User: The target is a glyoxalase family protein from Haliscomenobacter.

Target sequence: MRDQQLLTIRPELQLDTTSSTPAETFQNQTLRQVLKFQHDLLVAAFRSYIRKRHGVYKALSEKGKLDWISSSLQKDQQLRQLMAGMVIGQFTGAEWEQFAANEPEYLRRLITMLIQRLQTAAEELS

Starting antibody Fv, numbered sequentially along its heavy (H:) and light (L:) chains: VH: EVQLVQSGAEVKKPGESLKISCKGSGYYFTIYNIGWVRQMPGKGLEWMGIIFTLDSFTRYSPSFQGQVTISADKSITTAYLQWSSLKASDTAMYYCARTGPPPEEYDLELWGQGTLVTVSS VL: DIVMTQTPLSSPVTLGQPASISCRSSQSLVEGDGEILLSWLQQRPGQPPRLLIYEGSKRKSGVPDRFSGSGAGTDFTLKISRVEAEDVGVYYCMQNYAFPLTFGGGTKVEIK

Modelled complex:
Amino acid sequence: MRDQQLLTIRPELQLDTTSSTPAETFQNQTLRQVLKFQHDLLVAAFRSYIRKRHGVYKALSEKGKLDWISSSLQKDQQLRQLMAGMVIGQFTGAEWEQFAANEPEYLRRLITMLIQRLQTAAEELS
Amino acid sequence: EVQLVQSGAEVKKPGESLKISCKGSGYYFTIYNIGWVRQMPGKGLEWMGIIFTLDSFTRYSPSFQGQVTISADKSITTAYLQWSSLKASDTAMYYCARTGPPPEEYDLELWGQGTLVTVSS
Amino acid sequence: DIVMTQTPLSSPVTLGQPASISCRSSQSLVEGDGEILLSWLQQRPGQPPRLLIYEGSKRKSGVPDRFSGSGAGTDFTLKISRVEAEDVGVYYCMQNYAFPLTFGGGTKVEIK
């Protein structure tokens, strides 16, 4: 079964059944875990995006690189959809159902966490 | 210099409103998130909640949900903690703390100096 | 909520001698990738808390090597190999495995 195989290869997650809300659990356990699991691939994908932009990123200051990462994911819908899909693609069926039940909020959380993660990895992106 | 500077001590009466501030400087503000921690006189630490500074998403400890409002203004790199109606039991030291970057985004690695709030008749 | 239980409440120590502080969590703080989501904070008298140890055993930059963290699962220890006068204060464990973040009750380290 796909879900069981995913749980075998993802970092083991202990779900906090004493969590006060499903949204808190989803962000802390699903989004955080999947972003950590996918880190190297997310960096590689964003690095490919940079390479297609003719050295613009390399020419930017440290602050400029951080601004550029945020702006790219906020403004480029195709990039955002690709990278969000790389995260969502690691969800179990149950995690998808939870995501879909409040998709605008969870997608916003996903993109925010992704931006912060890539900004932290800005040196890896060069 | 990387630092969090909080607003000064406050002396208030029950029922009054209050908004205290935490200004981050010397770093890229929206990479990191800001948590708020209460320390009642002679007591330990209590996590109140966190704001994700990029998009102002907030999470509260169940004990503080509905009791306070956490907000931020990223244009001036400042987070806020706010009460609409203070109680004497709100007398405490309040710290802001900046998280680490991912994967340490829930760790509290840089702390402000604290804001003492005294609420008495 | 994850309960953090810290012992001892007070640890009076002779200058230059070791101190050991224990912290127990109500559930495992180990993520699937093996990372330990337990931190240690130091609060000197009249000062804000400061992060000493993160991920169970990693020292924050600028923290002396006489501080060490260890443990796994639900049982964690902070050790100070040789207590110095500047080490006086209250030490807290904190879990960042799940919201709400929770702290141990604190251990006061003092020179006797």

Model: None of these binders has been made or tested; all structures and binding effects are predictions.

User: What verdict would you give L:glutamate 35 to aspartate?

Model: Favourable; predicted binding goes up. This CDR-L1 residue keeps its salt bridge to target Lys36 with a shorter side chain, which may hold the charge in place more easily. Elsewhere, H:Phe57 and H:Arg59 reach target Glu105, and the L:Asp1 backbone hydrogen-bonds to target Ser19. This variant becomes the reference.

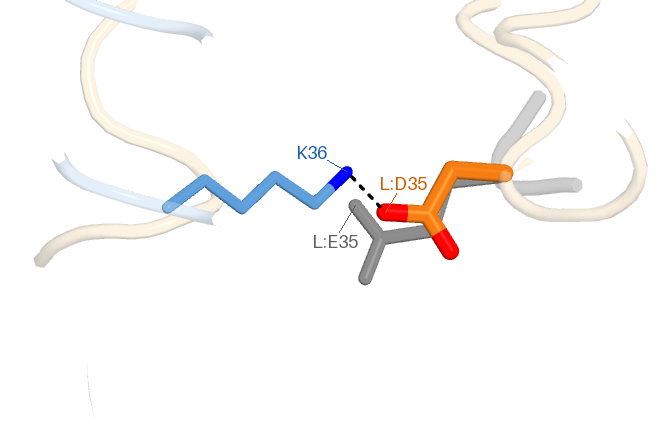
L:glutamate 35 to aspartate beside target Lys36, with the old side chain gray, the new one orange and the target blue. These views use one predicted model apiece and draw its polar contacts as dashes; the text counts only contacts that most of the models share.

User: Relative to the reference, does H:phenylalanine 57 to leucine with L:leucine 37 to phenylalanine give a tighter or looser binder?

Model: Much looser, by prediction. In the reference, H:Phe57 of CDR-H2 rests against target Glu105 and Arg109, while L:Leu37 of CDR-L1 grazes target Arg32. The variant cannot be placed reliably. Leucine may cover the arginine less well than a flat ring, but either replacement could be responsible.

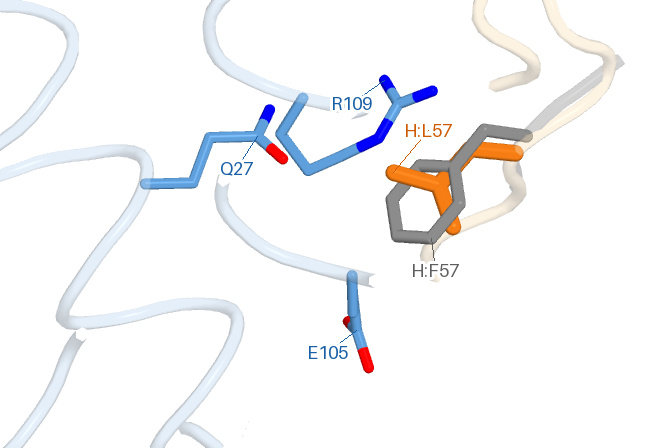
H:phenylalanine 57 to leucine, overlaid on the reference pose near target Gln27, Glu105 and Arg109.

User: Identify the impact of H:asparagine 33 to aspartate plus H:tyrosine 106 to histidine.

Model: Predicted binding strength decreases sharply. H:Asn33 in CDR-H1 hydrogen-bonds to target Gln116. H:Tyr106 in CDR-H3 hydrogen-bonds to target Gln27 and Asn28 and lies against Asn28 and Arg32. With both replaced, no dependable arrangement emerges, and this pair alone cannot separate their effects.

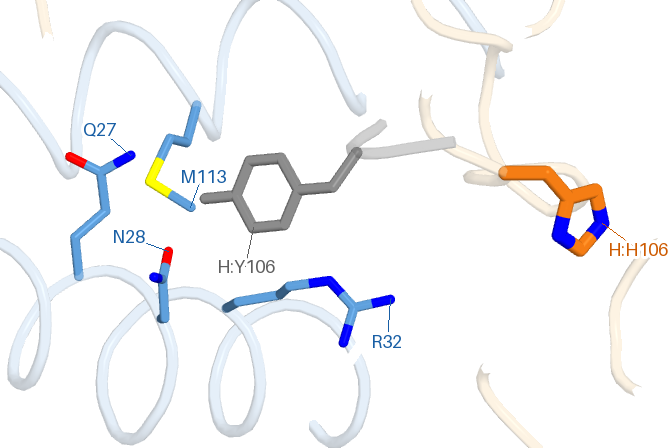
H:tyrosine 106 to histidine, overlaid on the reference pose among target Gln27, Asn28, Arg32 and Met113.

User: Classify binding after H:proline 102 to leucine and L:phenylalanine 99 to tyrosine: increased, decreased or unchanged?

Model: Essentially unchanged in the prediction, so the reference stays. In CDR-H3, the proline touches target Gln116 and Arg117, whereas leucine touches Arg117 and Thr120. In CDR-L3, the phenylalanine meets target Glu24 and makes a backbone hydrogen bond to Ser20; tyrosine only brushes Asn28. New contacts, such as H:Pro101 with target Gln116, may offset the losses.

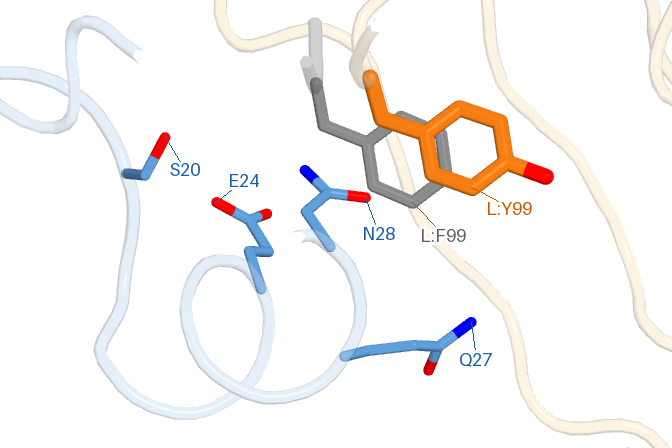
L:phenylalanine 99 to tyrosine near target Ser20, Glu24, Gln27 and Asn28.

User: True or false: H:tyrosine 28 to phenylalanine with H:isoleucine 31 to threonine would impair recognition.

Model: True; predicted recognition is severely impaired. Both sit in CDR-H1. H:Tyr28 lies across target Lys63, Leu66 and Asp67 and hydrogen-bonds to Asp67, while H:Ile31 leans on target Gln119. The variant's placement is uncertain. Losing the tyrosine hydroxyl, the isoleucine's nonpolar bulk or both could account for the drop.

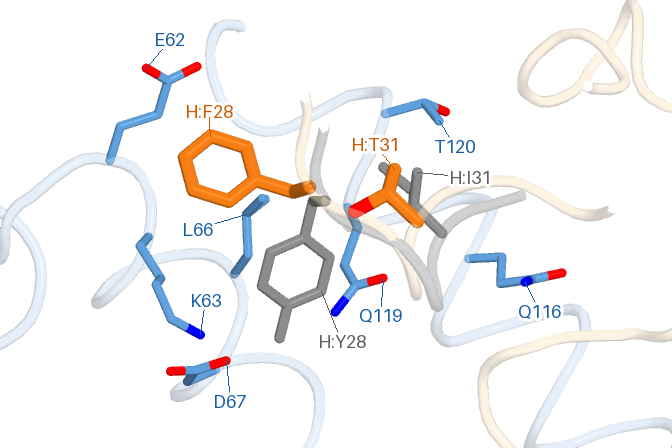
H:tyrosine 28 to phenylalanine and H:isoleucine 31 to threonine, with target Lys63, Leu66, Asp67, Gln116 and Gln119.

User: Suppose H:tyrosine 106 to histidine were present alone. Would this be a poorer binder?

Model: Yes, a far poorer one is predicted, with no trustworthy bound structure. This replacement is therefore damaging even with H:Asn33 intact. The smaller histidine probably cannot reproduce tyrosine's hydrogen bonds to target Gln27 and Asn28 while also covering Arg32.

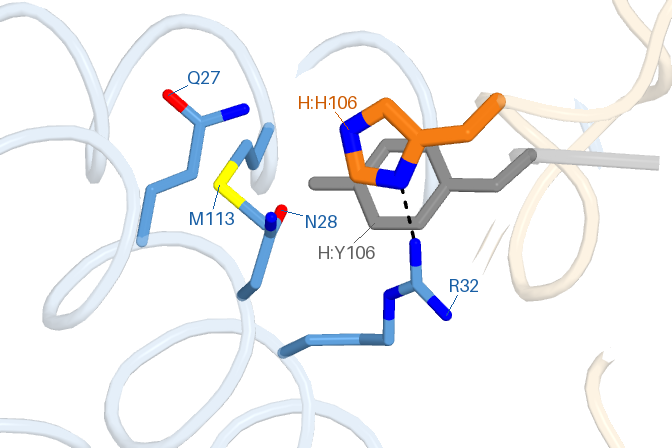
H:tyrosine 106 to histidine beside target Gln27, Asn28, Arg32 and Met113.

User: What is your verdict on L:alanine 98 to phenylalanine?

Model: Neutral; predicted binding is about flat, and the reference stays. This CDR-L3 alanine skims target Leu15 and Asn28, whereas the ring settles against Gln14, Asn28 and Gln29. Losses may cancel that gain: L:Tyr97 leaves target Leu15, L:Phe99 loses its bond to target Ser20, and H:Phe57 leaves target Glu105.

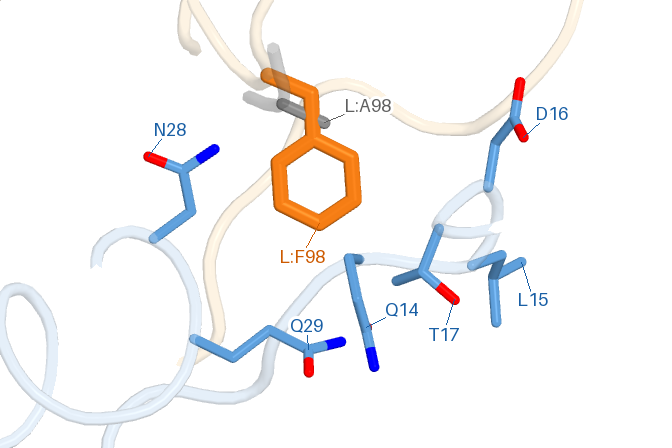
L:alanine 98 to phenylalanine near target Gln14, Leu15, Asn28 and Gln29.

User: Is binding tighter or looser with H:threonine 30 to serine and H:tyrosine 106 to glycine?

Model: Far looser, as modelled, and the complex is poorly defined. H:Thr30 in CDR-H1 makes a backbone hydrogen bond to target Gln116, which serine could in principle retain. Glycine removes the whole side chain facing target Gln27, Asn28 and Arg32. Given the histidine result, that is the likelier cause, though it is not isolated here.

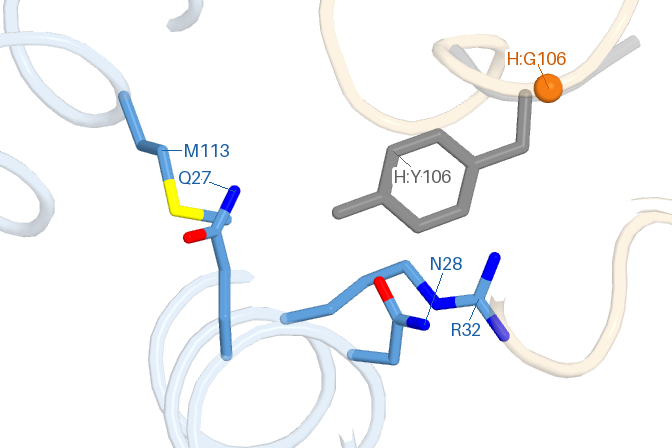
H:tyrosine 106 to glycine, overlaid on the reference pose with target Gln27, Asn28, Arg32 and Met113.

User: What impact do H:phenylalanine 57 to asparagine and L:leucine 37 to glutamine have?

Model: Computed binding strength decreases greatly. Polar amides replace the ring against target Glu105 and Arg109 and the leucine near target Arg32, leaving no credible placement. Both variants lacking H:Phe57 fare badly, suggesting that its ring matters, but both also alter L:Leu37.

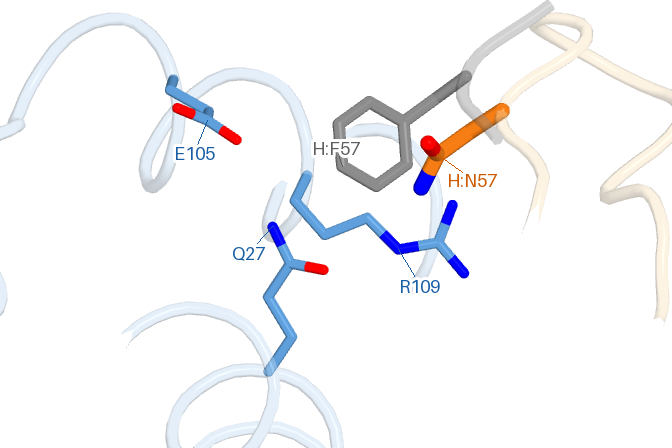
H:phenylalanine 57 to asparagine, overlaid on the reference pose near target Gln27, Glu105 and Arg109.

User: How would you classify the effect on binding of H:arginine 59 to serine with L:asparagine 96 to serine?

Model: Greatly increased, by prediction. In CDR-H2, H:Arg59 touches target Glu24 and forms a salt bridge with target Glu105. Serine gives up the bridge but touches and hydrogen-bonds to Glu24, while H:Phe57 trades target Glu105 for Ala23. A small polar residue may fit better here. Neither residue at L:96 in CDR-L3 contacts the target steadily, though an indirect contribution is possible. Both replacements enter the reference.

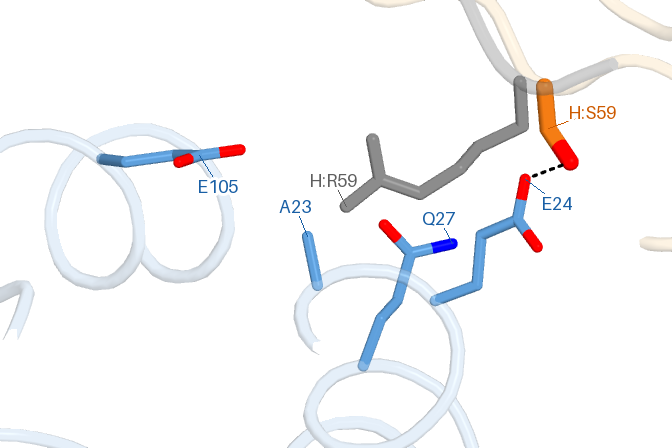
H:arginine 59 to serine beside target Ala23, Glu24, Gln27 and Glu105.

User: True or false: H:phenylalanine 52 to serine with H:glutamate 105 to asparagine would impair recognition.

Model: False; predicted recognition improves greatly. H:Phe52 in CDR-H2 presses on target Gln27 and Arg109, while serine only grazes Arg109, Thr112 and Gln116. In CDR-H3, the H:Glu105 salt bridge to target Arg32 gives way to an asparagine hydrogen bond to Lys36. Target Gln116 loses its bond with H:Asn33 but gains one with the H:Ile31 backbone, plus contact with H:Pro103. Removing the ring may let the loops seat better, but neither replacement can take sole credit. Both enter the reference.

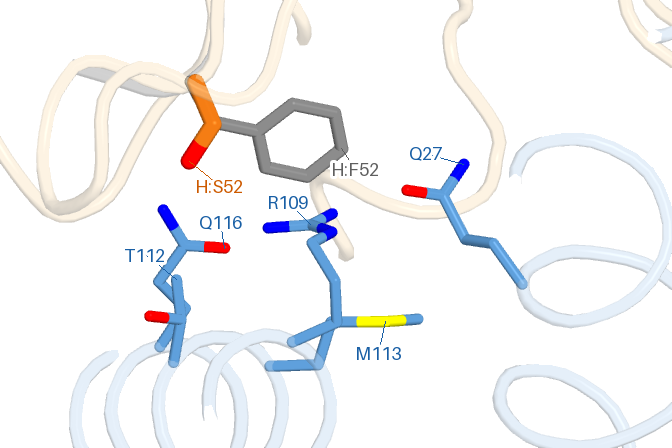
H:phenylalanine 52 to serine among target Gln27, Arg109, Thr112, Met113 and Gln116.

User: Suppose H:glutamate 104 to tyrosine and L:leucine 37 to tyrosine were present. Would the binder be poorer?

Model: Yes, it is predicted to be poorer. H:Glu104 in CDR-H3 forms a salt bridge with target Arg117. Tyrosine keeps the backbone bond to target Arg32 and engages Met113 and Gln116, but lacks the charge. L:Tyr37 gains a hydrogen bond to target Lys36 as H:Asn105 loses its own. The new contacts apparently do not repay the losses.

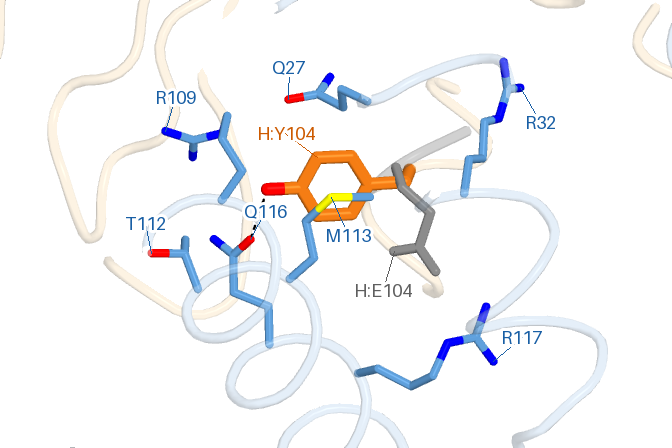
H:glutamate 104 to tyrosine near target Arg32, Met113, Gln116 and Arg117.

User: What verdict would you give H:threonine 30 to asparagine with H:glutamate 104 to arginine?

Model: Very unfavourable; predicted binding falls steeply. H:Asn30 retains the backbone bond to target Gln116, but H:Arg104 loses glutamate's hold on target Arg32 and Arg117 and finds no stable partner. The bond from H:Asn105 to target Lys36 also disappears. Repulsion from this positively charged patch is a plausible cause.

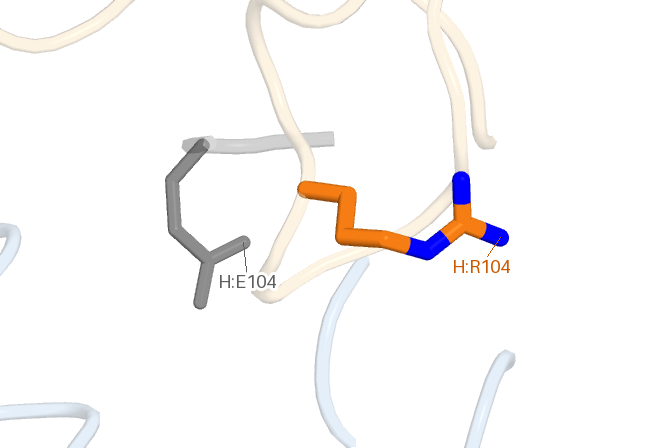
H:glutamate 104 to arginine, with the reference overlaid on the new pose and no target residue close enough to draw.

User: Does H:leucine 54 to isoleucine with L:leucine 37 to methionine make binding tighter or looser?

Model: Much looser in the prediction. In CDR-H2, H:Ile54 keeps leucine's contacts with target Thr112 and Ile115 and adds Gln116; L:Met37, like leucine, just brushes target Arg32. These local contacts do not explain the drop. Losses elsewhere might, including backbone bonds from H:Ile31 to target Gln116 and from H:Glu104 to target Arg32.

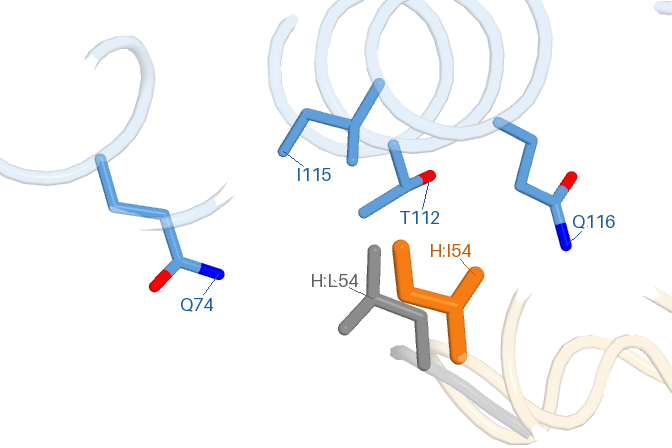
H:leucine 54 to isoleucine beside target Gln74, Thr112, Ile115 and Gln116.

User: Identify the impact of H:asparagine 33 to valine plus L:phenylalanine 99 to lysine.

Model: Expected binding strength decreases sharply. H:Asn33 only skims target Gln116 in this reference, and valine makes no lasting contact. L:Phe99 rests on target Glu24 and Asn28, with a backbone bond to Ser20, whereas lysine merely grazes Asp16, Ser20 and Glu24. The binder shifts, and heavy-chain contacts with target Leu66, Arg108 and Arg32 are lost. The ring may help steady it, though the valine could also contribute.

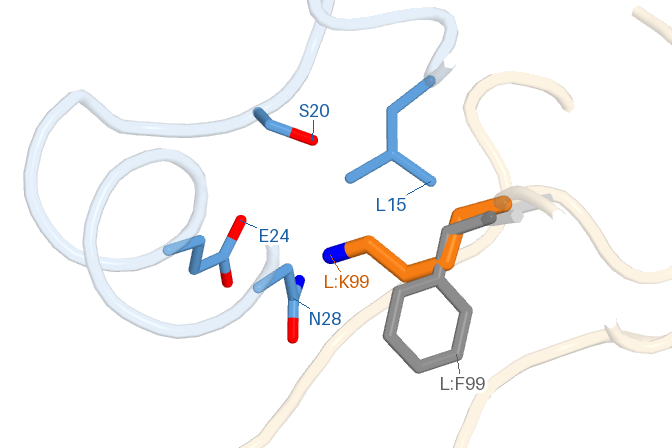
L:phenylalanine 99 to lysine, with the reference overlaid on the new pose near target Leu15, Ser20, Glu24 and Asn28.

User: Which design ranks best overall?

Model: The reference carrying H:Ser52, H:Ser59, H:Asn105, L:Asp35 and L:Ser96. It is predicted to bind far better than the start, with a confidently modelled interface.

Its sequence: VH: EVQLVQSGAEVKKPGESLKISCKGSGYYFTIYNIGWVRQMPGKGLEWMGIISTLDSFTSYSPSFQGQVTISADKSITTAYLQWSSLKASDTAMYYCARTGPPPENYDLELWGQGTLVTVSS VL: DIVMTQTPLSSPVTLGQPASISCRSSQSLVEGDGDILLSWLQQRPGQPPRLLIYEGSKRKSGVPDRFSGSGAGTDFTLKISRVEAEDVGVYYCMQSYAFPLTFGGGTKVEIK

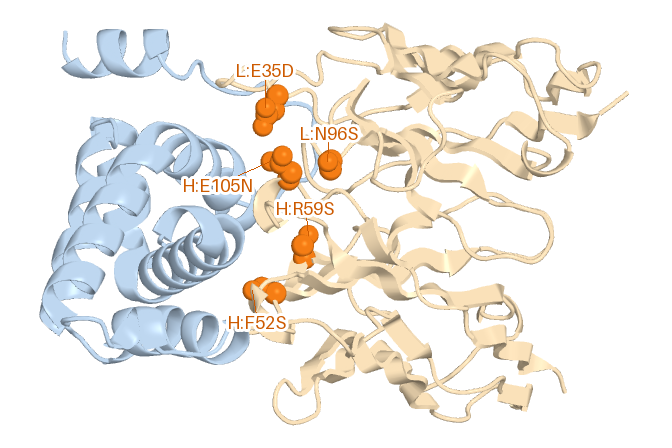
The whole final complex, with the target pale blue, the binder pale orange and side chains that differ from the start as orange spheres.

User: What does this target want from a binder?

Model: The predictions favour acidic and polar groups facing its basic residues. L:Glu31, L:Asp33, L:Asp35 and H:Asn105 surround target Lys36, while H:Glu104 pairs with target Arg117 and H:Asp55 with target Arg109.

They also favour aromatic and nonpolar side chains against the helices. The clearest case is H:Tyr106 at target Gln27. Paired replacements suggest keeping H:Tyr28 and H:Ile31 around target Leu66, H:Leu54 at target Thr112 and Ile115, H:Phe57 at target Arg109, and a ring at L:99 near target Asn28. Small serines are favoured at H:52 and H:59, each alongside its partner replacement.

They argue against shrinking H:Tyr106 and, less directly, against removing the charge of H:Glu104, placing lysine at L:99 or replacing L:Leu37. Added bulk, as at L:98, brings no predicted gain when its new contacts come with losses nearby.